The target is the bacterial thiol-disulfide oxidoreductase ResA: MRYLLSGGLLVWMLLASVGAATPVGAPAPDFTLPDEHGTPHKLSQYRGRIVVLEWTNERCPFVQEHYQNKTMIRLYEKYRSKGIVWLAVNSSYFNTPADTRRWAQKNGIPYPTLQDPDGAVGRLYGARTTPHMFVIDRDGTLVYQGAIDNAYDPDRDRVGPVNYVEQVLDALLRGERPPVQETKPYGCTVKYKPAQASRLGPRPRDFGPGSRPGG

The starting minibinder is: DEEEEEEIISQAKNIAKLLARKKKRGASDSEIKEAILSFLEEVDTDDEELYAYVEKLVKGKYPYLFNN

The predicted pose of the binder on its target:
């Protein structure tokens, strides 16, 4: 134990761990959620297989762009014959299974989208953006969390395009340690049900951006 | 609250990159406007100064889509 921590630092560490994401290298928290058809999925039922979790929200323009470019679908198709499980998770409080089914049909999404409207699983994982990616090894260990790719990394122009999930999956399939364990996710914030500060911000669509009703 | 504000601003800057890429791929003015509106709908704050800042940042090179 590091004894350099003051009482204030200790309290801060405890407060920082309230709702903290599961650290890479730890067991991924188990959960059961229904998909958009009502079929339950328990994470632990997939032991023996590599699992990719993709936090998603079809209203998010980052997610829309990825599905227009088929980022996740092409990656899933590349690895499906290798026994990879892909589960999208929608933690938006306004999501319904019907909306999810329409989105999946529109984009030909071949994997389930788990329904987490209470946000309990999203908060358990510390999902912050859509997309936010988690890769879980065959033994249930969380081995990666972060962005799908480096599309919004400041170094993208210097280092070229990288898909982090692809790198992780390739390494795991070779029995190797992933070359990357954590990156900063990008995307819209996850739309968890507001707890206290649900003063709800403006609804700009009804008034058009750039104008607000005067007092 | 400061951490959430920083995240909102960070994603607003990322939206500017997304819009530039969509424009390069031939996205219509309607598609650009829709992406901006979709992001602004996802901004969850009652801080009017922050919202105004984010709105200006996201509209960026495309304010003409919102003027008459």
């Amino acid at each position: 134990m590091r004894y350099l921590l003051s009482g204030g630092l200790l309290v801060w560490m405890l407060l920082a761990s309230v709702g903290a994401a599961t650290p890479v290298g730890a067991p991924a928290p188990d959960f059961t959620l229904p998909d958009e058809h009502g079929t339950p999925h328990k994470l632990s039922q997939y032991r023996g297989r590599i699992v990719v979790l993709e936090w998603t929200n079809e209203r998010c323009p980052f997610v829309q762009e990825h599905y227009q470019n088929k980022t996740m679908i092409r990656l899933y198709e590349k690895y499906r014959s290798k026994g990879i499980v892909w589960l999208a998770v929608n933690s938006s409080y306004f999501n319904t299974p019907a909306d999810t089914r329409r989105w999946a049909q529109k984009n030909g999404i071949p994997y389930p989208t788990l329904q987490d409207p209470d946000g309990a699983v999203g908060r358990l994982y510390g999902a912050r953006t859509t997309p936010h990616m988690f890769v879980i090894d065959r033994d249930g260990t969380l081995v990666y969390q972060g962005a799908i790719d480096n599309a919004y990394d400041p170094d993208r122009d210097r280092v070229g395009p990288v898909n982090y999930v692809e790198q992780v999956l390739d390494a795991l399939l070779r029995g190797e340690r992933p070359p990357v364990q954590e990156t900063k996710p990008y995307g819209c914030t996850v739309k968890y049900k507001p707890a206290q500060a649900s003063r709800l911000g403006p609804r700009p669509r009804d008034f058009g951006p750039g104008s607000r009703p005067g007092g | 609250d400061e951490e959430e504000e920083e995240e909102i601003i960070s994603q607003a800057k990322n939206i500017a990159k997304l819009l530039a890429r969509k424009k390069k791929r031939g996205a219509s003015d309607s598609e650009i406007k829709e992406a901006i509106l979709s992001f602004l709908e996802e901004v969850d704050t009652d801080d009017e100064e922050l919202y105004a800042y984010v709105e200006k940042l996201v509209k960026g090179k495309y304010p003409y889509l919102f003027n008459n």

Every structure and binding effect described here is predicted by computation rather than measured.

Do isoleucine in place of the binder's Leu18 and aspartate in place of its Leu37 weaken or strengthen binding? They greatly weaken predicted binding, so the starting design remains the reference, the best design so far. In helix 1, Leu18 rests against target Phe62 and Tyr152. Isoleucine adds target Pro61 and Glu65, but the binder shifts, and its Gln11, Lys17 and Arg21 lose contacts. Position 37, in helix 2, has no lasting target partner either way. Both new residues suit helices less well than leucine, so either could be responsible.

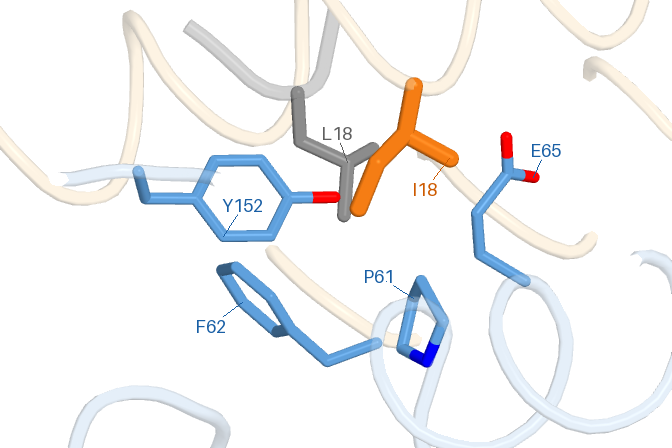
Isoleucine (orange) in place of the binder's Leu18 (gray), with target Pro61, Phe62, Glu65 and Tyr152 in blue. Dashes in these pictures mark polar contacts in a single prediction; the text goes by what most predictions agree on, which may be fewer bonds.

Can you tell whether threonine in place of Ser38 and aspartate in place of Glu41, both in the binder's helix 2, affect binding? They seem to: predicted binding weakens, and neither is kept. Threonine settles against target Pro61, which serine only grazes, while position 41 stays unengaged. However, the binder moves, separating its Lys22 from target Glu65 and its Phe39 from target Phe62. Those losses may outweigh the gain.

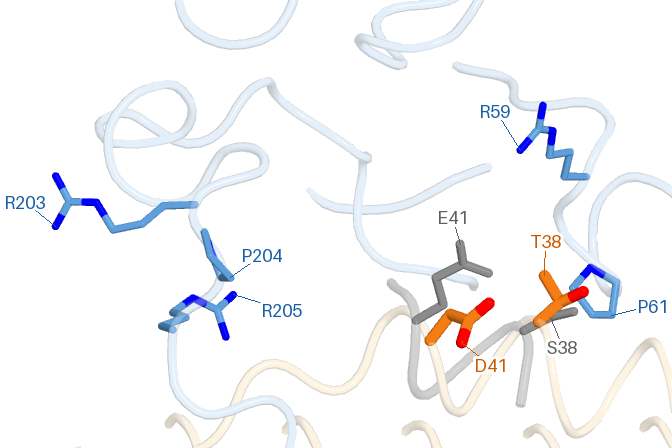
Threonine in place of Ser38 and aspartate in place of Glu41, with target Arg59, Pro61 and Arg205.

What is your call on leucine in place of the binder's Phe39 and arginine in place of its Glu55: keep, cut, or indifferent? Cut; modelled binding worsens. Leucine retains the aromatic ring's partner, target Phe62, and adds neighboring Pro61, but the binder shifts and its Gln11 loses packing against target Gly187. Position 55, in helix 3, holds no target residue before or after. A ring may fit better at 39, though this step cannot separate the edits.

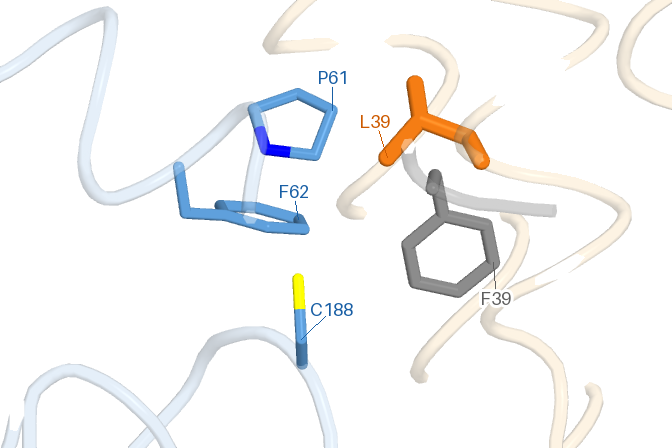
Leucine in place of Phe39, with target Pro61, Phe62 and Cys188.

Does glutamine in place of the binder's Glu42 weaken or strengthen binding? It strengthens predicted binding and joins the reference. Both versions of this helix 2 residue hydrogen-bond to target Asn57, lie against target Cys188 and Lys191, and make a backbone hydrogen bond with that lysine. Glutamine also leans on target Arg59. A neutral amide may help because it preserves hydrogen bonding while being easier to shield from water than a charged carboxylate.

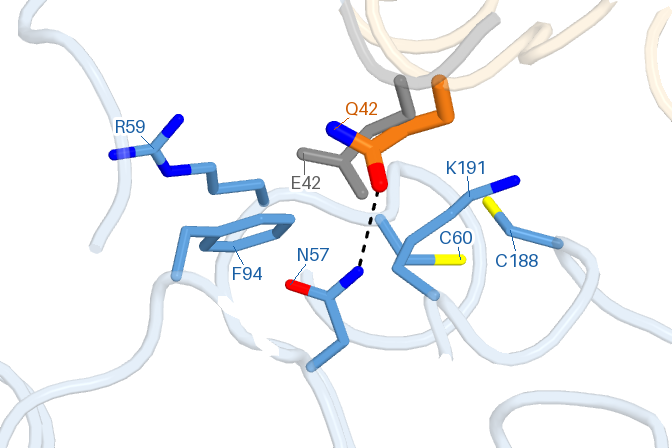
Glutamine in place of Glu42, with target Asn57, Arg59, Cys188 and Lys191.

Do valine in place of Asp1 and tryptophan in place of Asp46, both in binder loops, affect binding? They don't appear to in the prediction, and the reference stands. Position 1 has no target partner, and tryptophan gives up aspartate's faint touch on target Leu200. The binder resettles, trading some contacts for others.

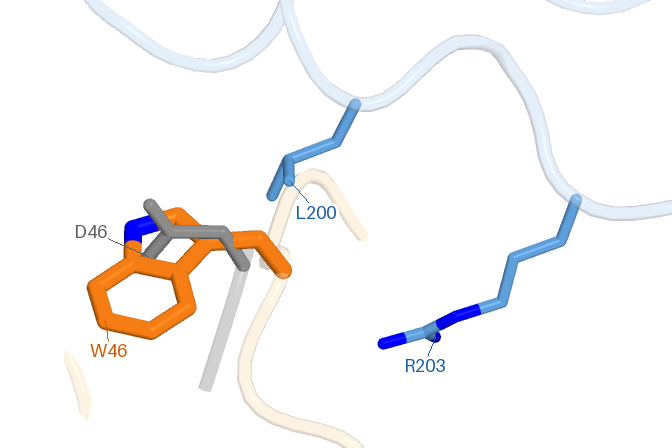
Tryptophan in place of Asp46, with target Leu200 and Arg203.

Keep, cut, or indifferent: glutamate in place of the binder's Lys22? Cut; predicted binding worsens sharply. Lysine reaches from helix 1 to form a salt bridge with target Glu65, whereas glutamate puts negative charge beside negative charge. Exchanging attraction for repulsion is the likely cause.

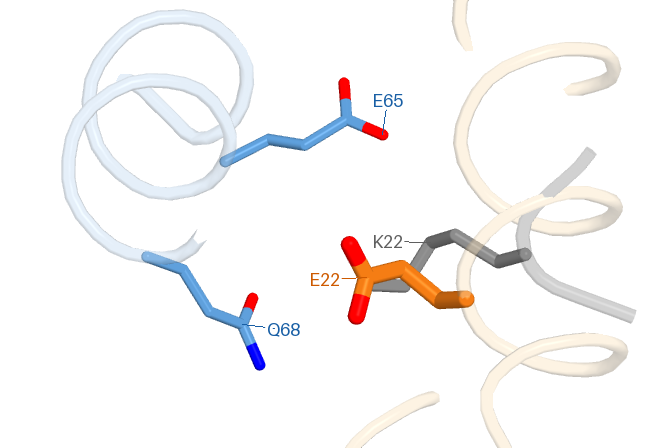
Glutamate in place of Lys22, with target Glu65 and Gln68.

Do glycine in place of Arg21 and phenylalanine in place of Arg25, in the binder's helix 1, weaken or strengthen binding? They weaken computed binding and are dropped. Arg21 hydrogen-bonds to the backbone of target Ala151, and Arg25 pairs with target Glu65; neither replacement engages the target. Removing Arg21's charge from beside target Arg156 apparently fails to compensate, and glycine may also loosen the helix. Each edit's share is unknown.

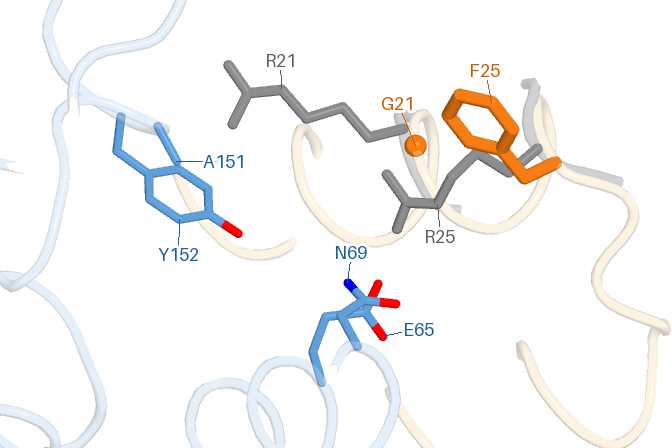
Glycine in place of Arg21 and phenylalanine in place of Arg25, with target Glu65, Asn69, Ala151 and Tyr152.

Can you tell whether leucine in place of the binder's Ile15 and threonine in place of its Ala35 affect binding? They seem to: predicted binding improves, and both join Gln42 in the reference. Position 15, in helix 1, still sits against target Pro61 and Phe62, and position 35, in helix 2, still only brushes Pro61. Binder Leu18 gains contact with target Glu65, but binder Glu31 nears that same negative charge, and binder Leu37 leaves target Phe207. The contacts neither clearly explain the gain nor single out an edit.

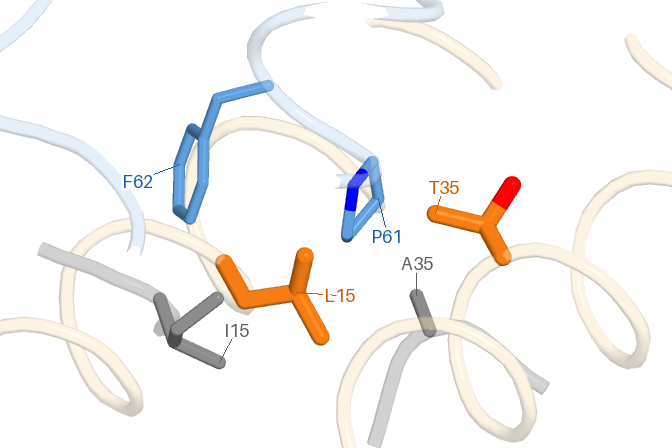
Leucine in place of Ile15 and threonine in place of Ala35, with target Pro61 and Phe62.

What is your call on aspartate in place of both Ser38 and Glu41 in the binder: keep, cut, or indifferent? Indifferent; predicted binding is flat, and the reference stays. Ser38 now rests on target Pro61, while aspartate only skims that proline and nearby Arg59 and Gln64. Position 41 remains unpartnered. Binder Glu31 no longer crowds target Glu65, perhaps offsetting the lost packing.

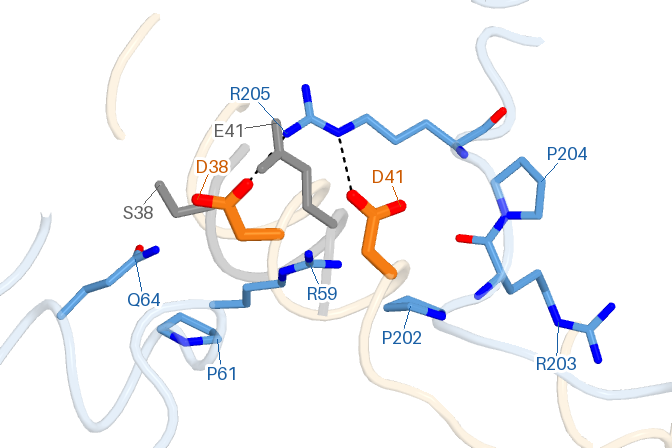
Aspartate in place of both Ser38 and Glu41, with target Arg59, Pro61, Gln64 and Arg205.

Does aspartate in place of the binder's Ser38, on its own, weaken or strengthen binding? Neither; modelled binding is steady, so serine stays. Contact with target Pro61 gives way to a salt bridge with target Arg205, and binder Gln11 gains a hydrogen bond to target Thr189. Such polar pairings compete with water, which may limit their value.

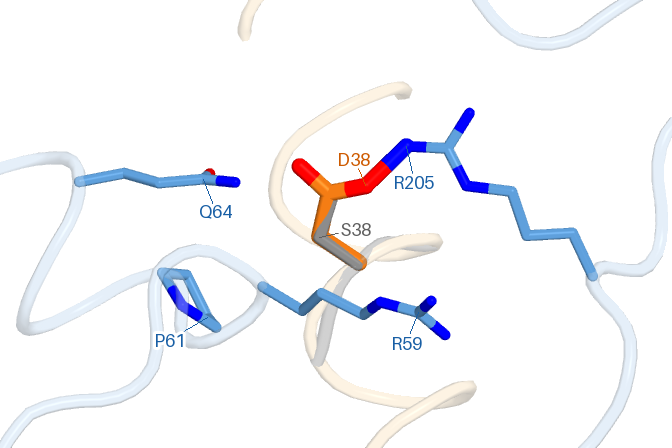
Aspartate in place of Ser38, with the old binder overlaid on the new pose, beside target Arg59, Pro61, Gln64 and Arg205.

Does aspartate in place of both Ser38 and Glu49 affect how the binder holds the target? It doesn't appear to in the model, and neither edit is retained. Here Asp38 lies against target Pro61 as serine does, and position 49, in helix 3, finds no partner. The previous step's salt bridge does not recur, suggesting that it is unreliable.

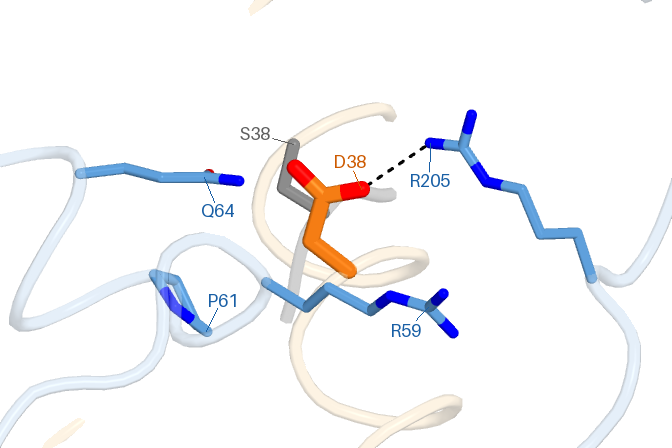
Aspartate in place of Ser38, with target Arg59, Pro61, Gln64 and Arg205.

Keep, cut, or indifferent: aspartate in place of the binder's Glu49 alone? Indifferent; computed binding is flat, leaving the reference unchanged. The side chain shortens but keeps its charge, and neither version has a lasting hold on the target.

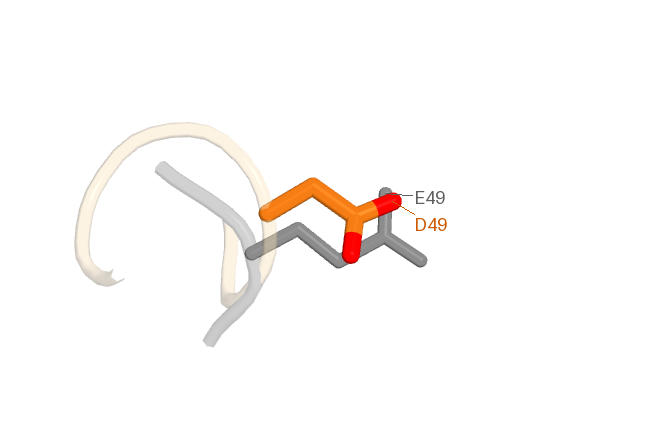
Aspartate in place of Glu49, with no target residue near enough to draw.

Does methionine in place of the binder's Asp46 weaken or strengthen binding? It greatly weakens predicted binding and is discarded. This loop aspartate has no stable target partner, whereas methionine meets target Arg199. The binder shifts and gains other contacts, but its Leu15 leaves target Pro61 and Phe62, and its Gln11 loses packing against target Gly187. Since tryptophan at 46 is tolerated in an earlier paired edit, this displacement is a likelier cause than added bulk or lost charge.

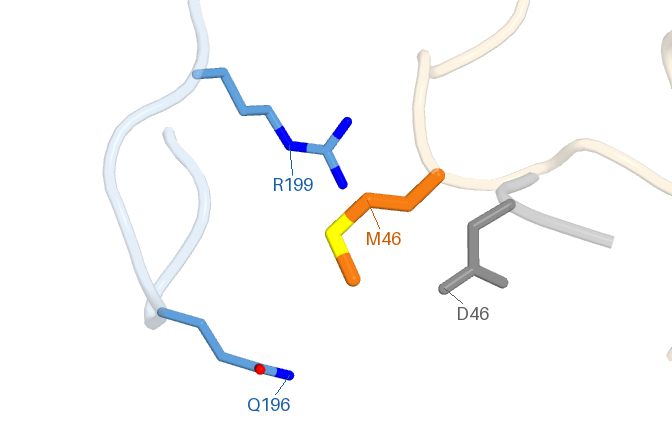
Methionine in place of Asp46, with the old binder overlaid on the new pose, beside target Gln196 and Arg199.

Can you tell whether lysine in place of Glu34 and aspartate in place of Glu41, in the binder's helix 2, affect binding? Apparently they don't: predicted binding holds level, and the reference stands. Position 34 engages no target residue with either charge. Position 41 gains a salt bridge with target Arg212, without evident benefit.

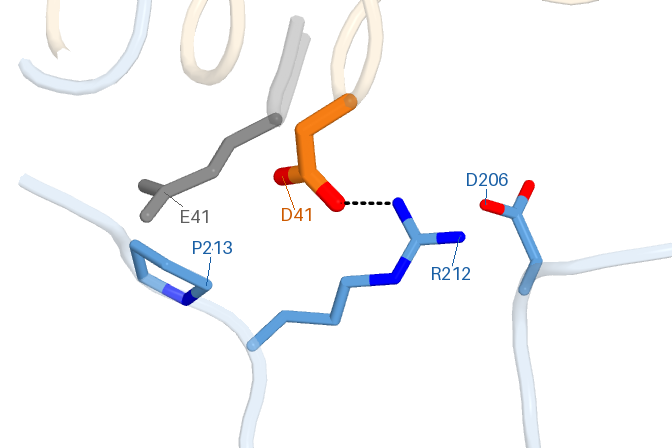
Aspartate in place of Glu41, with target Asp206, Arg212 and Pro213.

What is your call on aspartate in place of the binder's Glu41 by itself: keep, cut, or indifferent? Indifferent; modelled binding is flat, so glutamate stays. The binder shifts, but neither acid settles on a target residue. This hints that threonine at 38 drives the loss in the second step, although the reference differs there.

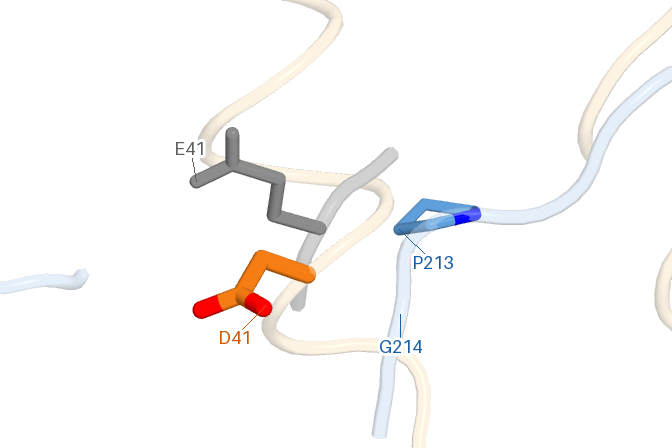
Aspartate in place of Glu41, with target Pro213 and Gly214.

Do alanine in place of the binder's Ser30 and aspartate in place of its Glu41 weaken or strengthen binding? Neither; predicted binding is steady, and the edits are left behind. Position 30, in helix 2, remains free of the target. Asp41 now lies against target Arg205 and hydrogen-bonds to its backbone. Its partners vary from step to step, so it is probably no anchor.

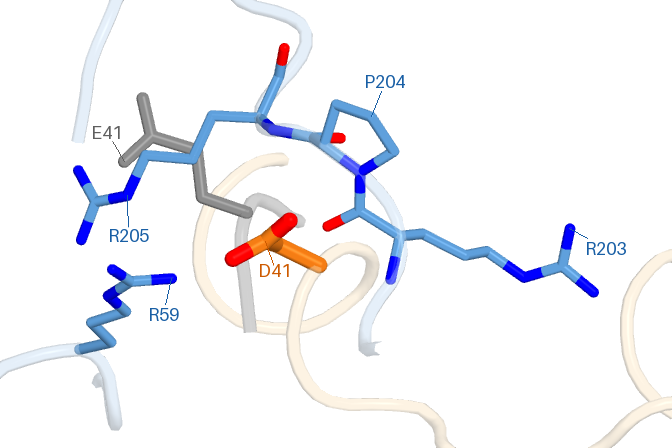
Aspartate in place of Glu41, with target Arg59, Arg203, Pro204 and Arg205.

The best design overall carries leucine in place of Ile15, threonine in place of Ala35 and glutamine in place of Glu42. It is predicted to bind better than the start, with a confidently modelled interface: DEEEEEEIISQAKNLAKLLARKKKRGASDSEIKETILSFLEQVDTDDEELYAYVEKLVKGKYPYLFNN

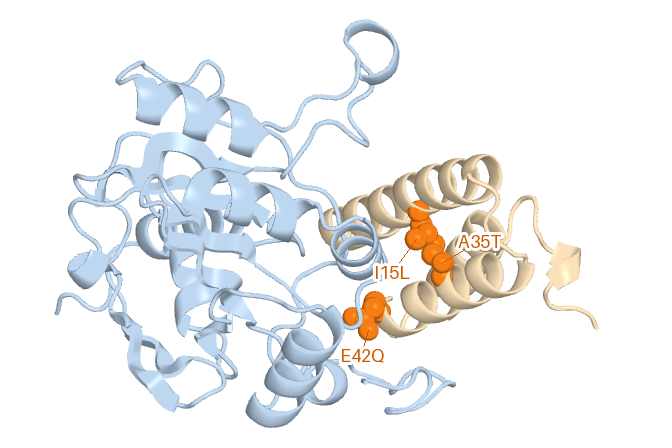
The final complex, with the target pale blue, the binder pale orange and the side chains that differ from the start as orange spheres.

The predictions favor a binder that covers target Pro61, Phe62 and Tyr152 with nonpolar side chains, here Leu15, Leu18 and Phe39, supported by binder Asn14 and Lys17. Single edits give the clearest guidance: a positive charge at binder position 22, facing target Glu65, and a neutral amide at 42, beside target Asn57, Cys188 and Lys191. Paired edits also support keeping binder Arg21 for the backbone of target Ala151 and binder Arg25 for target Glu65.

The predictions disfavor an acid at binder position 22, methionine at 46, and isoleucine at 18 combined with aspartate at 37. Shifts that cost binder Gln11 its packing against target Gly187 repeatedly accompany weaker predicted binding. Aspartate at binder positions 38, 41 or 49 is tolerated but offers no expected gain, even when it finds a target arginine.